The target is a PadR family transcriptional regulator from an uncultured Methanobrevibacter species.

Target sequence: MSSKDTELNSDIVKKDKIVQYTVNGISRFLMLWIIMENGPIHGYRLMKQLDKFFENLIDVGSLRKSSASRVYPILKDMENNGLIIGEEKIQDNKKVIFYEITDAGRFLVCYIRDSYQIIRKTEQGALFADFINNEK

Starting minibinder sequence: MTEEELKSLFRPIRNGDTNLSPKPVSVLRRLLAFFFNGGDDDIDFDSLSAEELIAIFNFFIYGQFFFLERLRERERQ

Backbone model:
Amino acid sequence: MSSKDTELNSDIVKKDKIVQYTVNGISRFLMLWIIMENGPIHGYRLMKQLDKFFENLIDVGSLRKSSASRVYPILKDMENNGLIIGEEKIQDNKKVIFYEITDAGRFLVCYIRDSYQIIRKTEQGALFADFINNEK
Amino acid sequence: MTEEELKSLFRPIRNGDTNLSPKPVSVLRRLLAFFFNGGDDDIDFDSLSAEELIAIFNFFIYGQFFFLERLRERERQ
Repeated sequence: MSSKDTELNSDIVKKDKIVQYTVNGISRFLMLWIIMENGPIHGYRLMKQLDKFFENLIDVGSLRKSSASRVYPILKDMENNGLIIGEEKIQDNKKVIFYEITDAGRFLVCYIRDSYQIIRKTEQGALFADFINNEK
Repeated sequence: MTEEELKSLFRPIRNGDTNLSPKPVSVLRRLLAFFFNGGDDDIDFDSLSAEELIAIFNFFIYGQFFFLERLRERERQ
């Protein structure tokens, strides 16, 4: 579906691809963090929290709302890489999968968090963070 | 991947060592594919050197903080 549109604007698509790769990485990090903080959690609740985080970008049309067709493959990929584990449960006579972070997933999320602290602790890093947040 | 594999990858990266063993490089490729691929135009991380993979990984990790901080600041308003 999207491949046809990609072929029409190759230069613009390359710029859009860089933005898409960046948003993809941030989204996957945020999904892991949401699962770590709120697990056991099912996919629908995860999608709602992810959309709420990005609501300003969604409102202006820079980002699309999450959907099951986009989120479910990511959750499967997380599970295949050992970053989360899914447990099937029966709820209202339906099979529902609840996700929890694994030790590996928690370690990855915390490593990324700690990397921010390394930069933020320097005088220059703190000044730059203040600048980014419109503070002196 | 396992916590031990991630530790073996991240320790040399944090210390600035770009001379990674083959197993840590394989883990790094899997992480980058996890973060960036899954769409129509996947990146071929197998074609990149360990140094290139580490640079992309560090850019991603350190660069995203300021993007996420900016999004949170607008949310509070």

Nothing here has been tested at the bench; all structures and effects on binding are computed predictions.

In round 1, the binder mutation F34R appears highly detrimental to predicted binding. F34, on helix 2, nestles among target R28, L32, D77, M78 and L83, whereas the arginine variant cannot be placed reliably. A positive charge probably suits neither the nonpolar side chains there nor nearby R28. The starting design remains the current lead, and only an improvement replaces it.

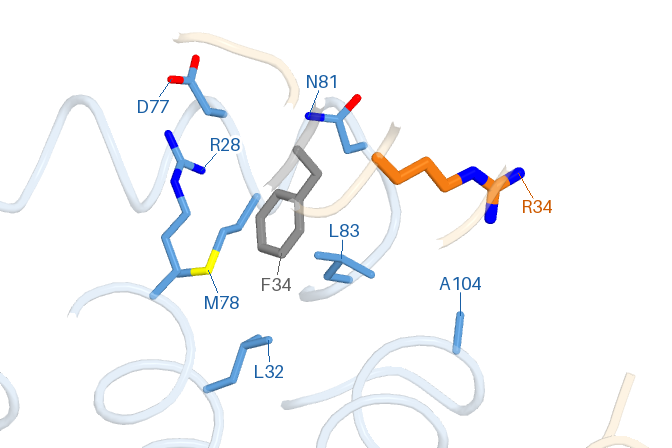
F34R, with the old side chain gray, the new one orange, and target residues including R28, L32, M78 and L83 blue. Dashes in these pictures mark polar contacts in a single prediction; some don't hold up in repeat predictions, and the text doesn't count them.

Judged against the current lead, E69L in round 2 confers essentially no change in predicted binding. On binder helix 3, E69 hydrogen-bonds to target Y116 and forms a salt bridge with R120. Leucine instead rests against target Y116, A129 and I132, so nonpolar contact may offset the lost polar bonds. The binder keeps E69.

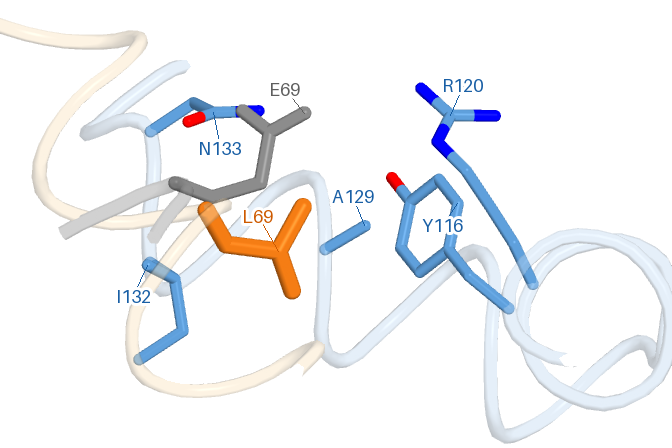
E69L beside target Y116, R120, A129 and I132.

If the binder is given F34D in round 3, it is expected to bind far worse. Again no dependable complex emerges. Since either charge fares badly here, the likely problem is burying any charge where the ring met target L32, M78 and L83.

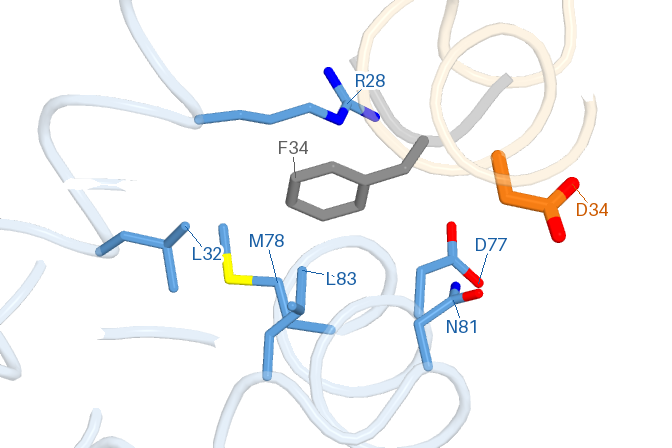
F34D among target R28, L32, D77, M78 and L83.

In round 4, T2V, I43V and F67K together appear highly detrimental to modelled binding. Originally, binder T2 grazes target A104, binder I43 leans on target Y21, and binder F67 covers target I26. The variant has no trustworthy placement. Lysine beside a hydrophobic side chain is a plausible cause, but the mutations are not separated.

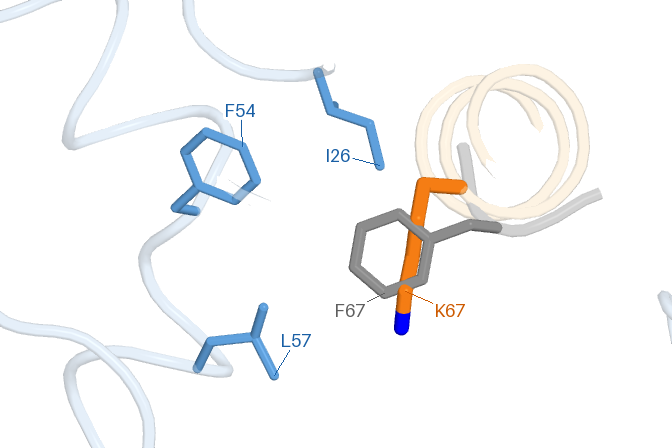
F67K, laid onto the earlier design's pose, near target I26, F54 and L57.

Compared with the current lead, Q64S in round 5 confers improved predicted binding. The glutamine lies against target I26 and F29; serine keeps I26 and hydrogen-bonds to target Y116. Binder I61 and L68 now also reach Y116 and binder F65 meets target R120, although binder Y62 leaves target S115. The smaller side chain may let helix 3 settle more snugly. Q64S is carried forward.

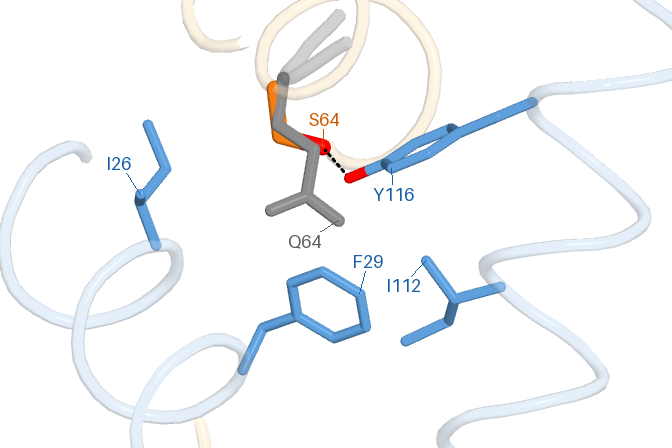
Q64S with target I26, F29, I112 and Y116.

If the binder is given L31V and E73Y in round 6, it is predicted to bind far worse. On helix 2, valine only skims target L108, which leucine contacts properly. The tyrosine keeps the glutamate's contact with target N133 and adds E135. Looser hydrophobic packing may outweigh that addition, though neither mutation is tried alone.

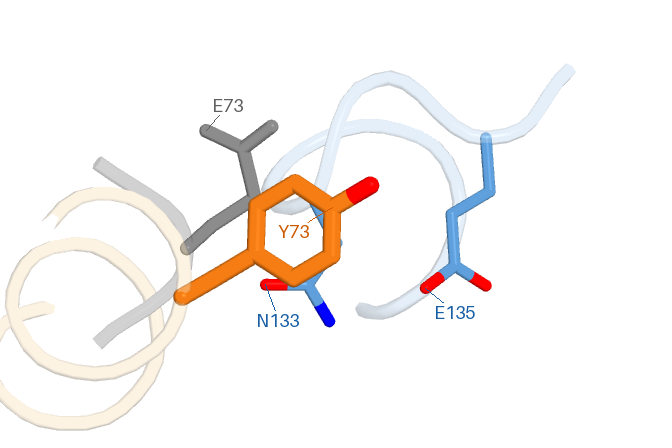
E73Y next to target N133 and E135.

In round 7, N37Q with F66L appears strongly detrimental to computed binding. Binder loop residue 37 retains its backbone hydrogen bond to target R28. The leucine touches target F128, as the phenylalanine does, and also Y116. However, binder S64 and I61 lose their hold on Y116, and binder D41 loses its backbone bond to target Y21, so the damage may be indirect.

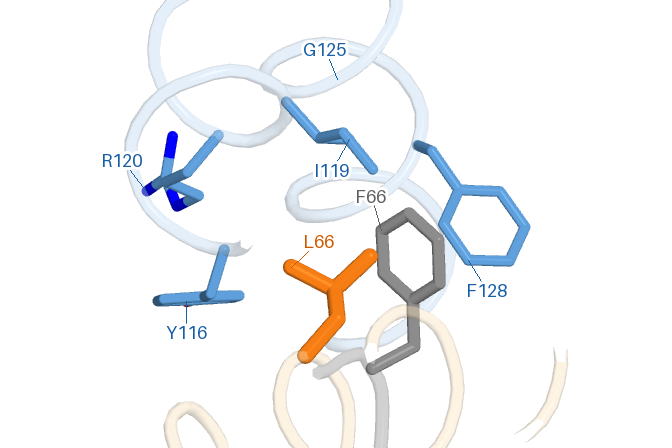
F66L near target Y116, I119, R120 and F128.

Judged against the current lead, I61L plus E69Y in round 8 confers diminished predicted binding. Binder residue 61 moves from target Y116 to Y111, I112 and S115, while residue 69 trades its salt bridge with target R120 for contact with N133. Binder S64 also lets go of target I26 and Y116. Even altered branching may unseat this helix, but the lost charge could matter too.

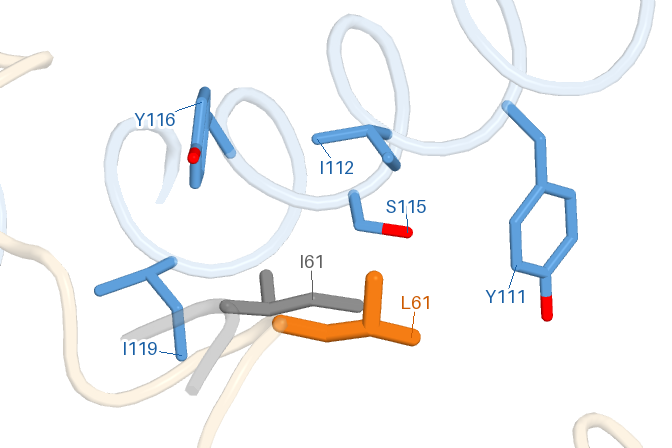
I61L among target Y111, I112, S115 and Y116.

Given E3F and R14Q in round 9, the binder is expected to bind worse. Both sit on helix 1. The phenylalanine keeps contact with target F107 and removes a like-charge pairing with target D103, while the glutamine still meets target Y111. Relieving repulsion would ordinarily help, so the contacts do not explain this result.

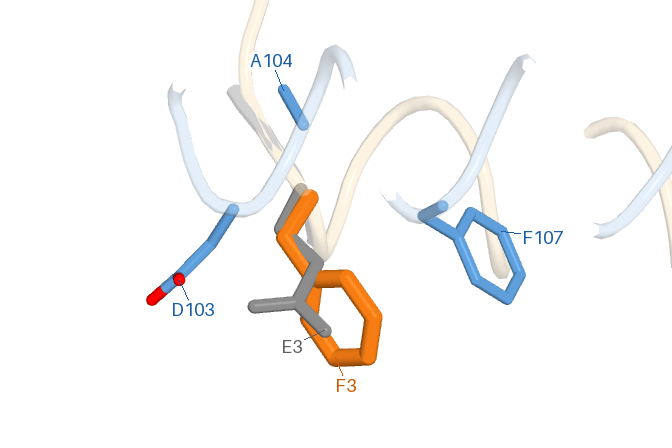
E3F beside target D103, A104 and F107.

In round 10, F35Y with E73Q appears highly detrimental to predicted binding. Binder F35 fits against target G25, R28, F29 and L108, with a backbone-to-backbone hydrogen bond to G25. Tyrosine gains target I112 but loses that bond, F29 and L108. Binder residue 73 also draws back from target N133. The added hydroxyl may be unwelcome in a tight, largely nonpolar site, though its effect is not isolated.

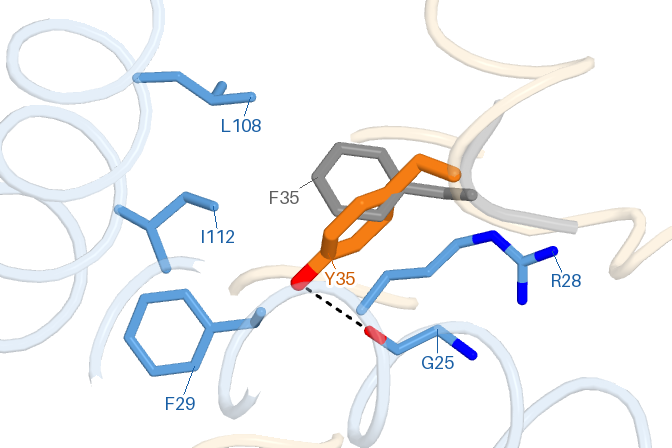
F35Y among target G25, R28, F29, L108 and I112.

Relative to the current lead, F66D plus E73D in round 11 confers weaker modelled binding. Binder residue 66 gives up target F128 and only brushes Y116, while residue 73 leaves target N133. Binder S64 loses its hydrogen bond, and binder F65 parts from target I119 and R120. Short, charged aspartates seem poor at holding this stretch of helix against the target.

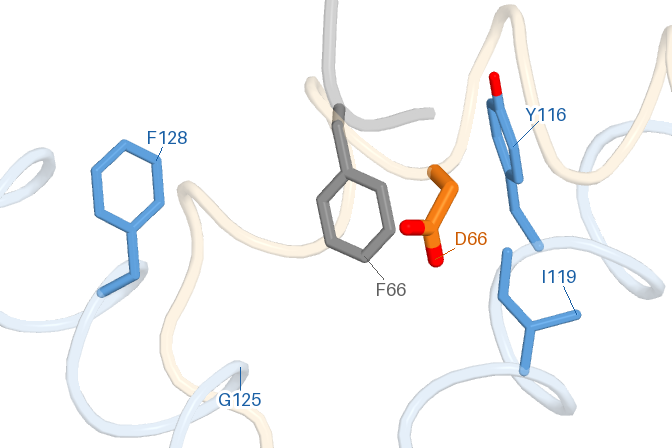
F66D near target Y116, I119 and F128.

If the binder is given F60L in round 12, it is predicted to bind worse. The ring lies across target G25 and I26, whereas leucine makes no lasting contact. Glycine leaves a shallow surface that a broad ring probably reaches more easily. Further along helix 3, binder S64 again loses its bond to target Y116, and binder F65 loses target I119 and R120.

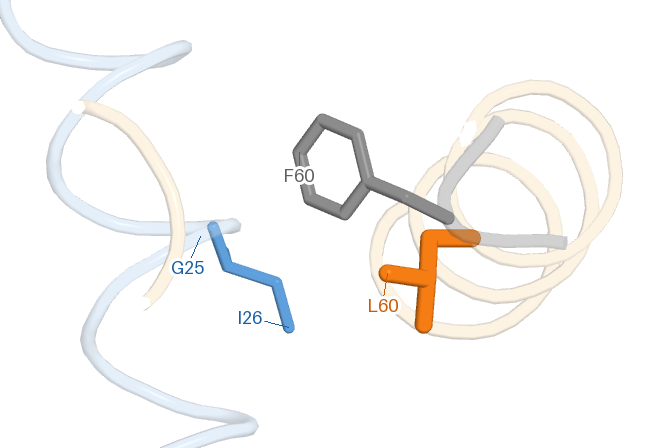
F60L opposite target G25 and I26.

In round 13, F65Y with L71V appears inconsequential for predicted binding. Tyrosine preserves the phenylalanine's contacts with target Y116, I119 and R120, while valine keeps target F53 but drops F54. Both changes may be tolerated, or their effects may cancel. The current lead stands.

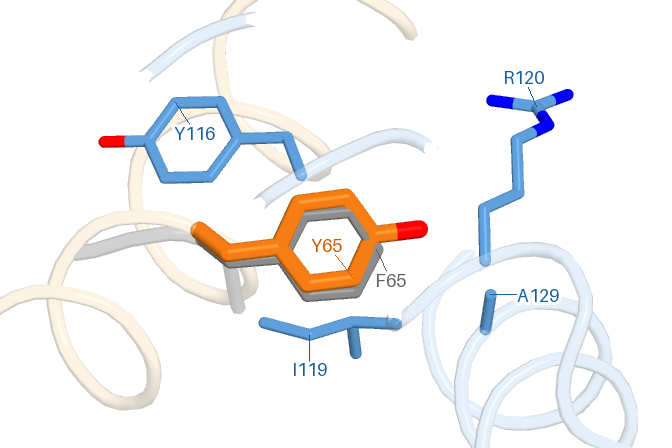
F65Y with target Y116, I119, R120 and A129.

Judged against the current lead, R14L plus S64I in round 14 confers diminished computed binding. Binder residue 14 still touches target Y111. Isoleucine, which has no hydroxyl to offer target Y116, turns to F29 and I112, and binder L68 loses target I26 and F29. Like round 5, this suggests that position 64 favors a small side chain, although R14L may contribute.

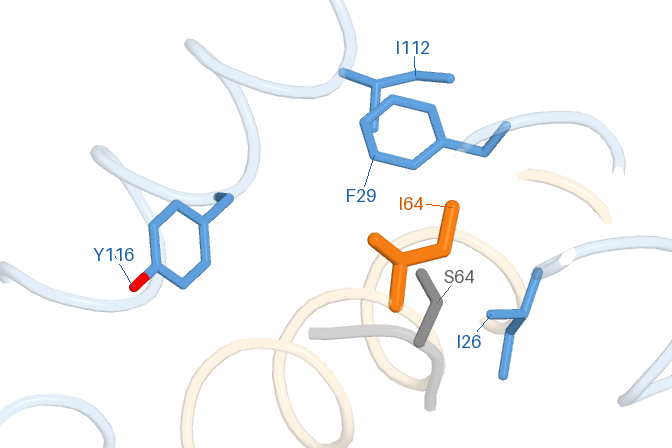
S64I among target I26, F29, I112 and Y116.

With E3D, D40E and E73R in round 15, the binder is expected to bind worse. The shorter aspartate loses target F107 yet stays near the like charge of target D103. Binder loop residue 40 loses a glancing contact with target Q20, and the arginine hydrogen-bonds to the backbone of target N133. Keeping repulsion while losing packing is one possible explanation.

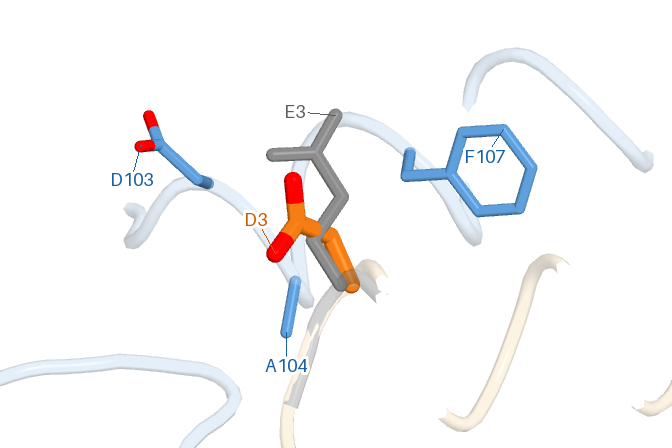
E3D beside target D103, A104 and F107.

In round 16, L6F, F34I and L71P together appear detrimental to predicted binding. The new phenylalanine adds target L83 and L108 to A104 and F107. The isoleucine keeps the backbone bond to target R28 but no longer fills the space against R28 and L32. Proline, which tends to break helices, abandons target F53 and F54. The whole binder shifts, making blame hard to assign.

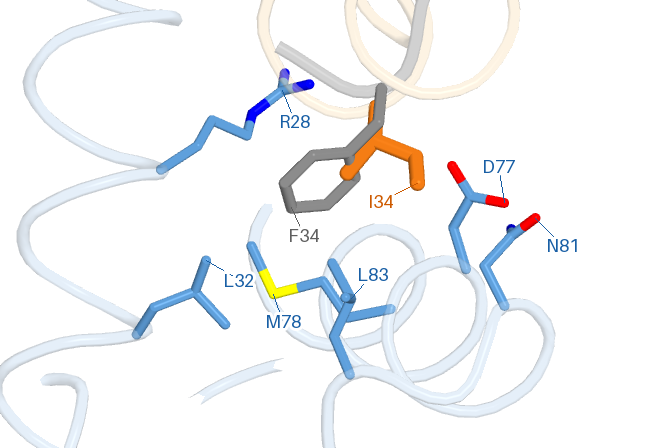
F34I near target R28, L32, M78, N81 and L83.

Compared with the current lead, K7R plus L68F in round 17 confers improved predicted binding. Both positions keep their partners: target F107 for binder residue 7, and target I26, F29, L30, F53 and Y116 for residue 68. A larger ring may fill this aromatic-rich pocket better, and arginine can stack on F107, but the contacts do not show which matters. Both mutations join the current lead.

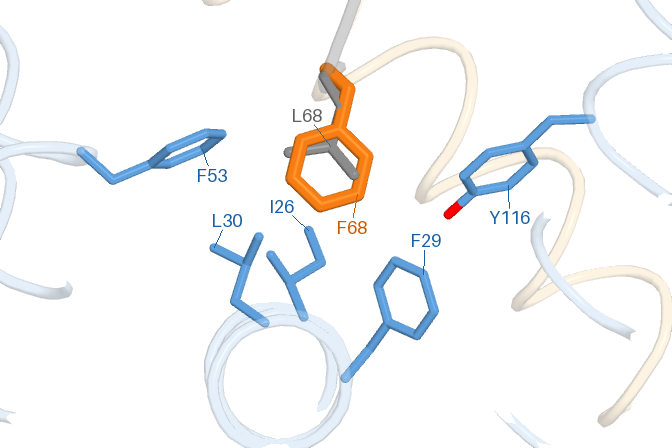
L68F surrounded by target I26, F29, L30, F53 and Y116.

If the binder is given G63R in round 18, it is expected to bind about as before. The glycine on helix 3 has no persistent partner, while arginine reaches target T22. That contact may be too modest to repay the cost of ordering a flexible side chain. The current lead is unchanged.

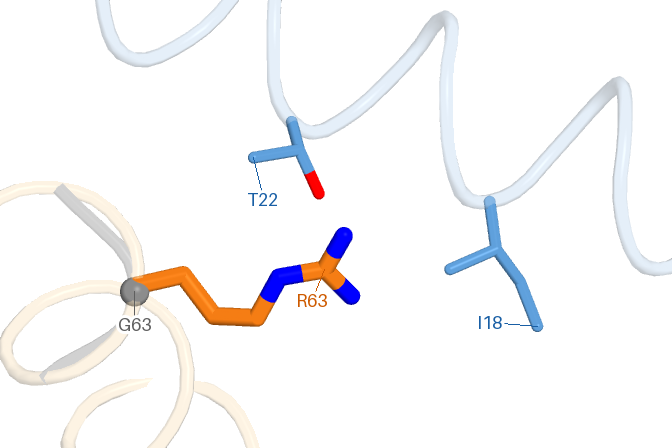
G63R near target I18 and T22.

In round 19, G63R, F65Y and E69R together appear beneficial to predicted binding. Binder R63 only grazes target T22. Binder Y65 keeps target Y116, I119 and R120 and adds a hydrogen bond to E123, while binder residue 69 switches its salt bridge from target R120 to E123. Binder F66 loses target F128. Because G63R alone and F65Y with L71V make little difference, the gain may come from R69, or from R69 and Y65 jointly engaging the same carboxylate. All three mutations are kept.

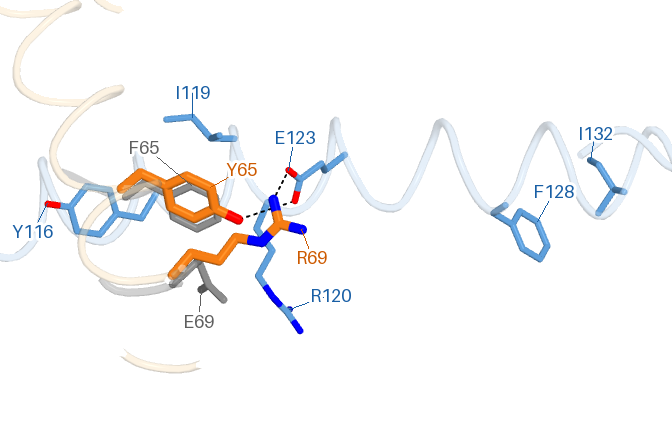
F65Y and E69R with target Y116, I119, R120 and E123.

The best design overall carries K7R, G63R, Q64S, F65Y, L68F and E69R. It is predicted to bind far better than the start, with a confidently modelled interface.

Final sequence: MTEEELRSLFRPIRNGDTNLSPKPVSVLRRLLAFFFNGGDDDIDFDSLSAEELIAIFNFFIYRSYFFFRRLRERERQ

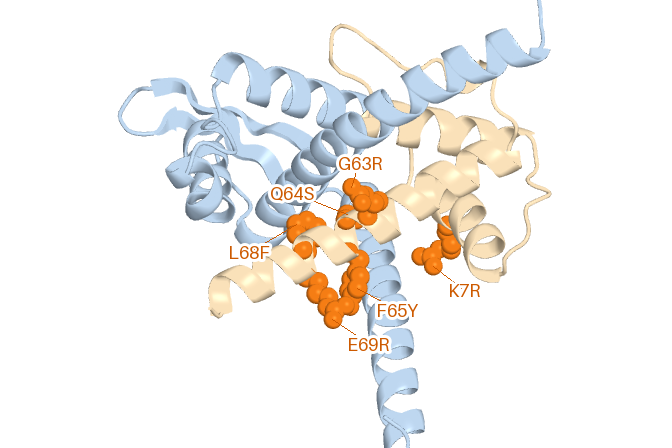
The final complex, with the target pale blue, the binder pale orange, and side chains that differ from the start as orange spheres.

The predictions favor a binder that covers this target's nonpolar surfaces with aromatic rings. On helix 2, that means F34 against target L32, M78 and L83, and probably F35 over target G25 and F29, supported by leucine at 31. On helix 3, it means F60 across target G25 and I26, and a large hydrophobe such as F68 by target F29, L30 and F53. Hydrophobic residues at binder positions 66, 67 and 71 also seem worth keeping, though that evidence comes from combined mutations.

Around this core, the predictions favor a small hydroxyl at binder position 64 for target Y116, and tyrosine at 65 with arginine at 69 for target E123. They disfavor either charge at binder position 34 and leucine at 60. Less certainly, they also disfavor a hydroxyl at 35, bulk at 64, charge at 66 or 67, and proline within helix 3.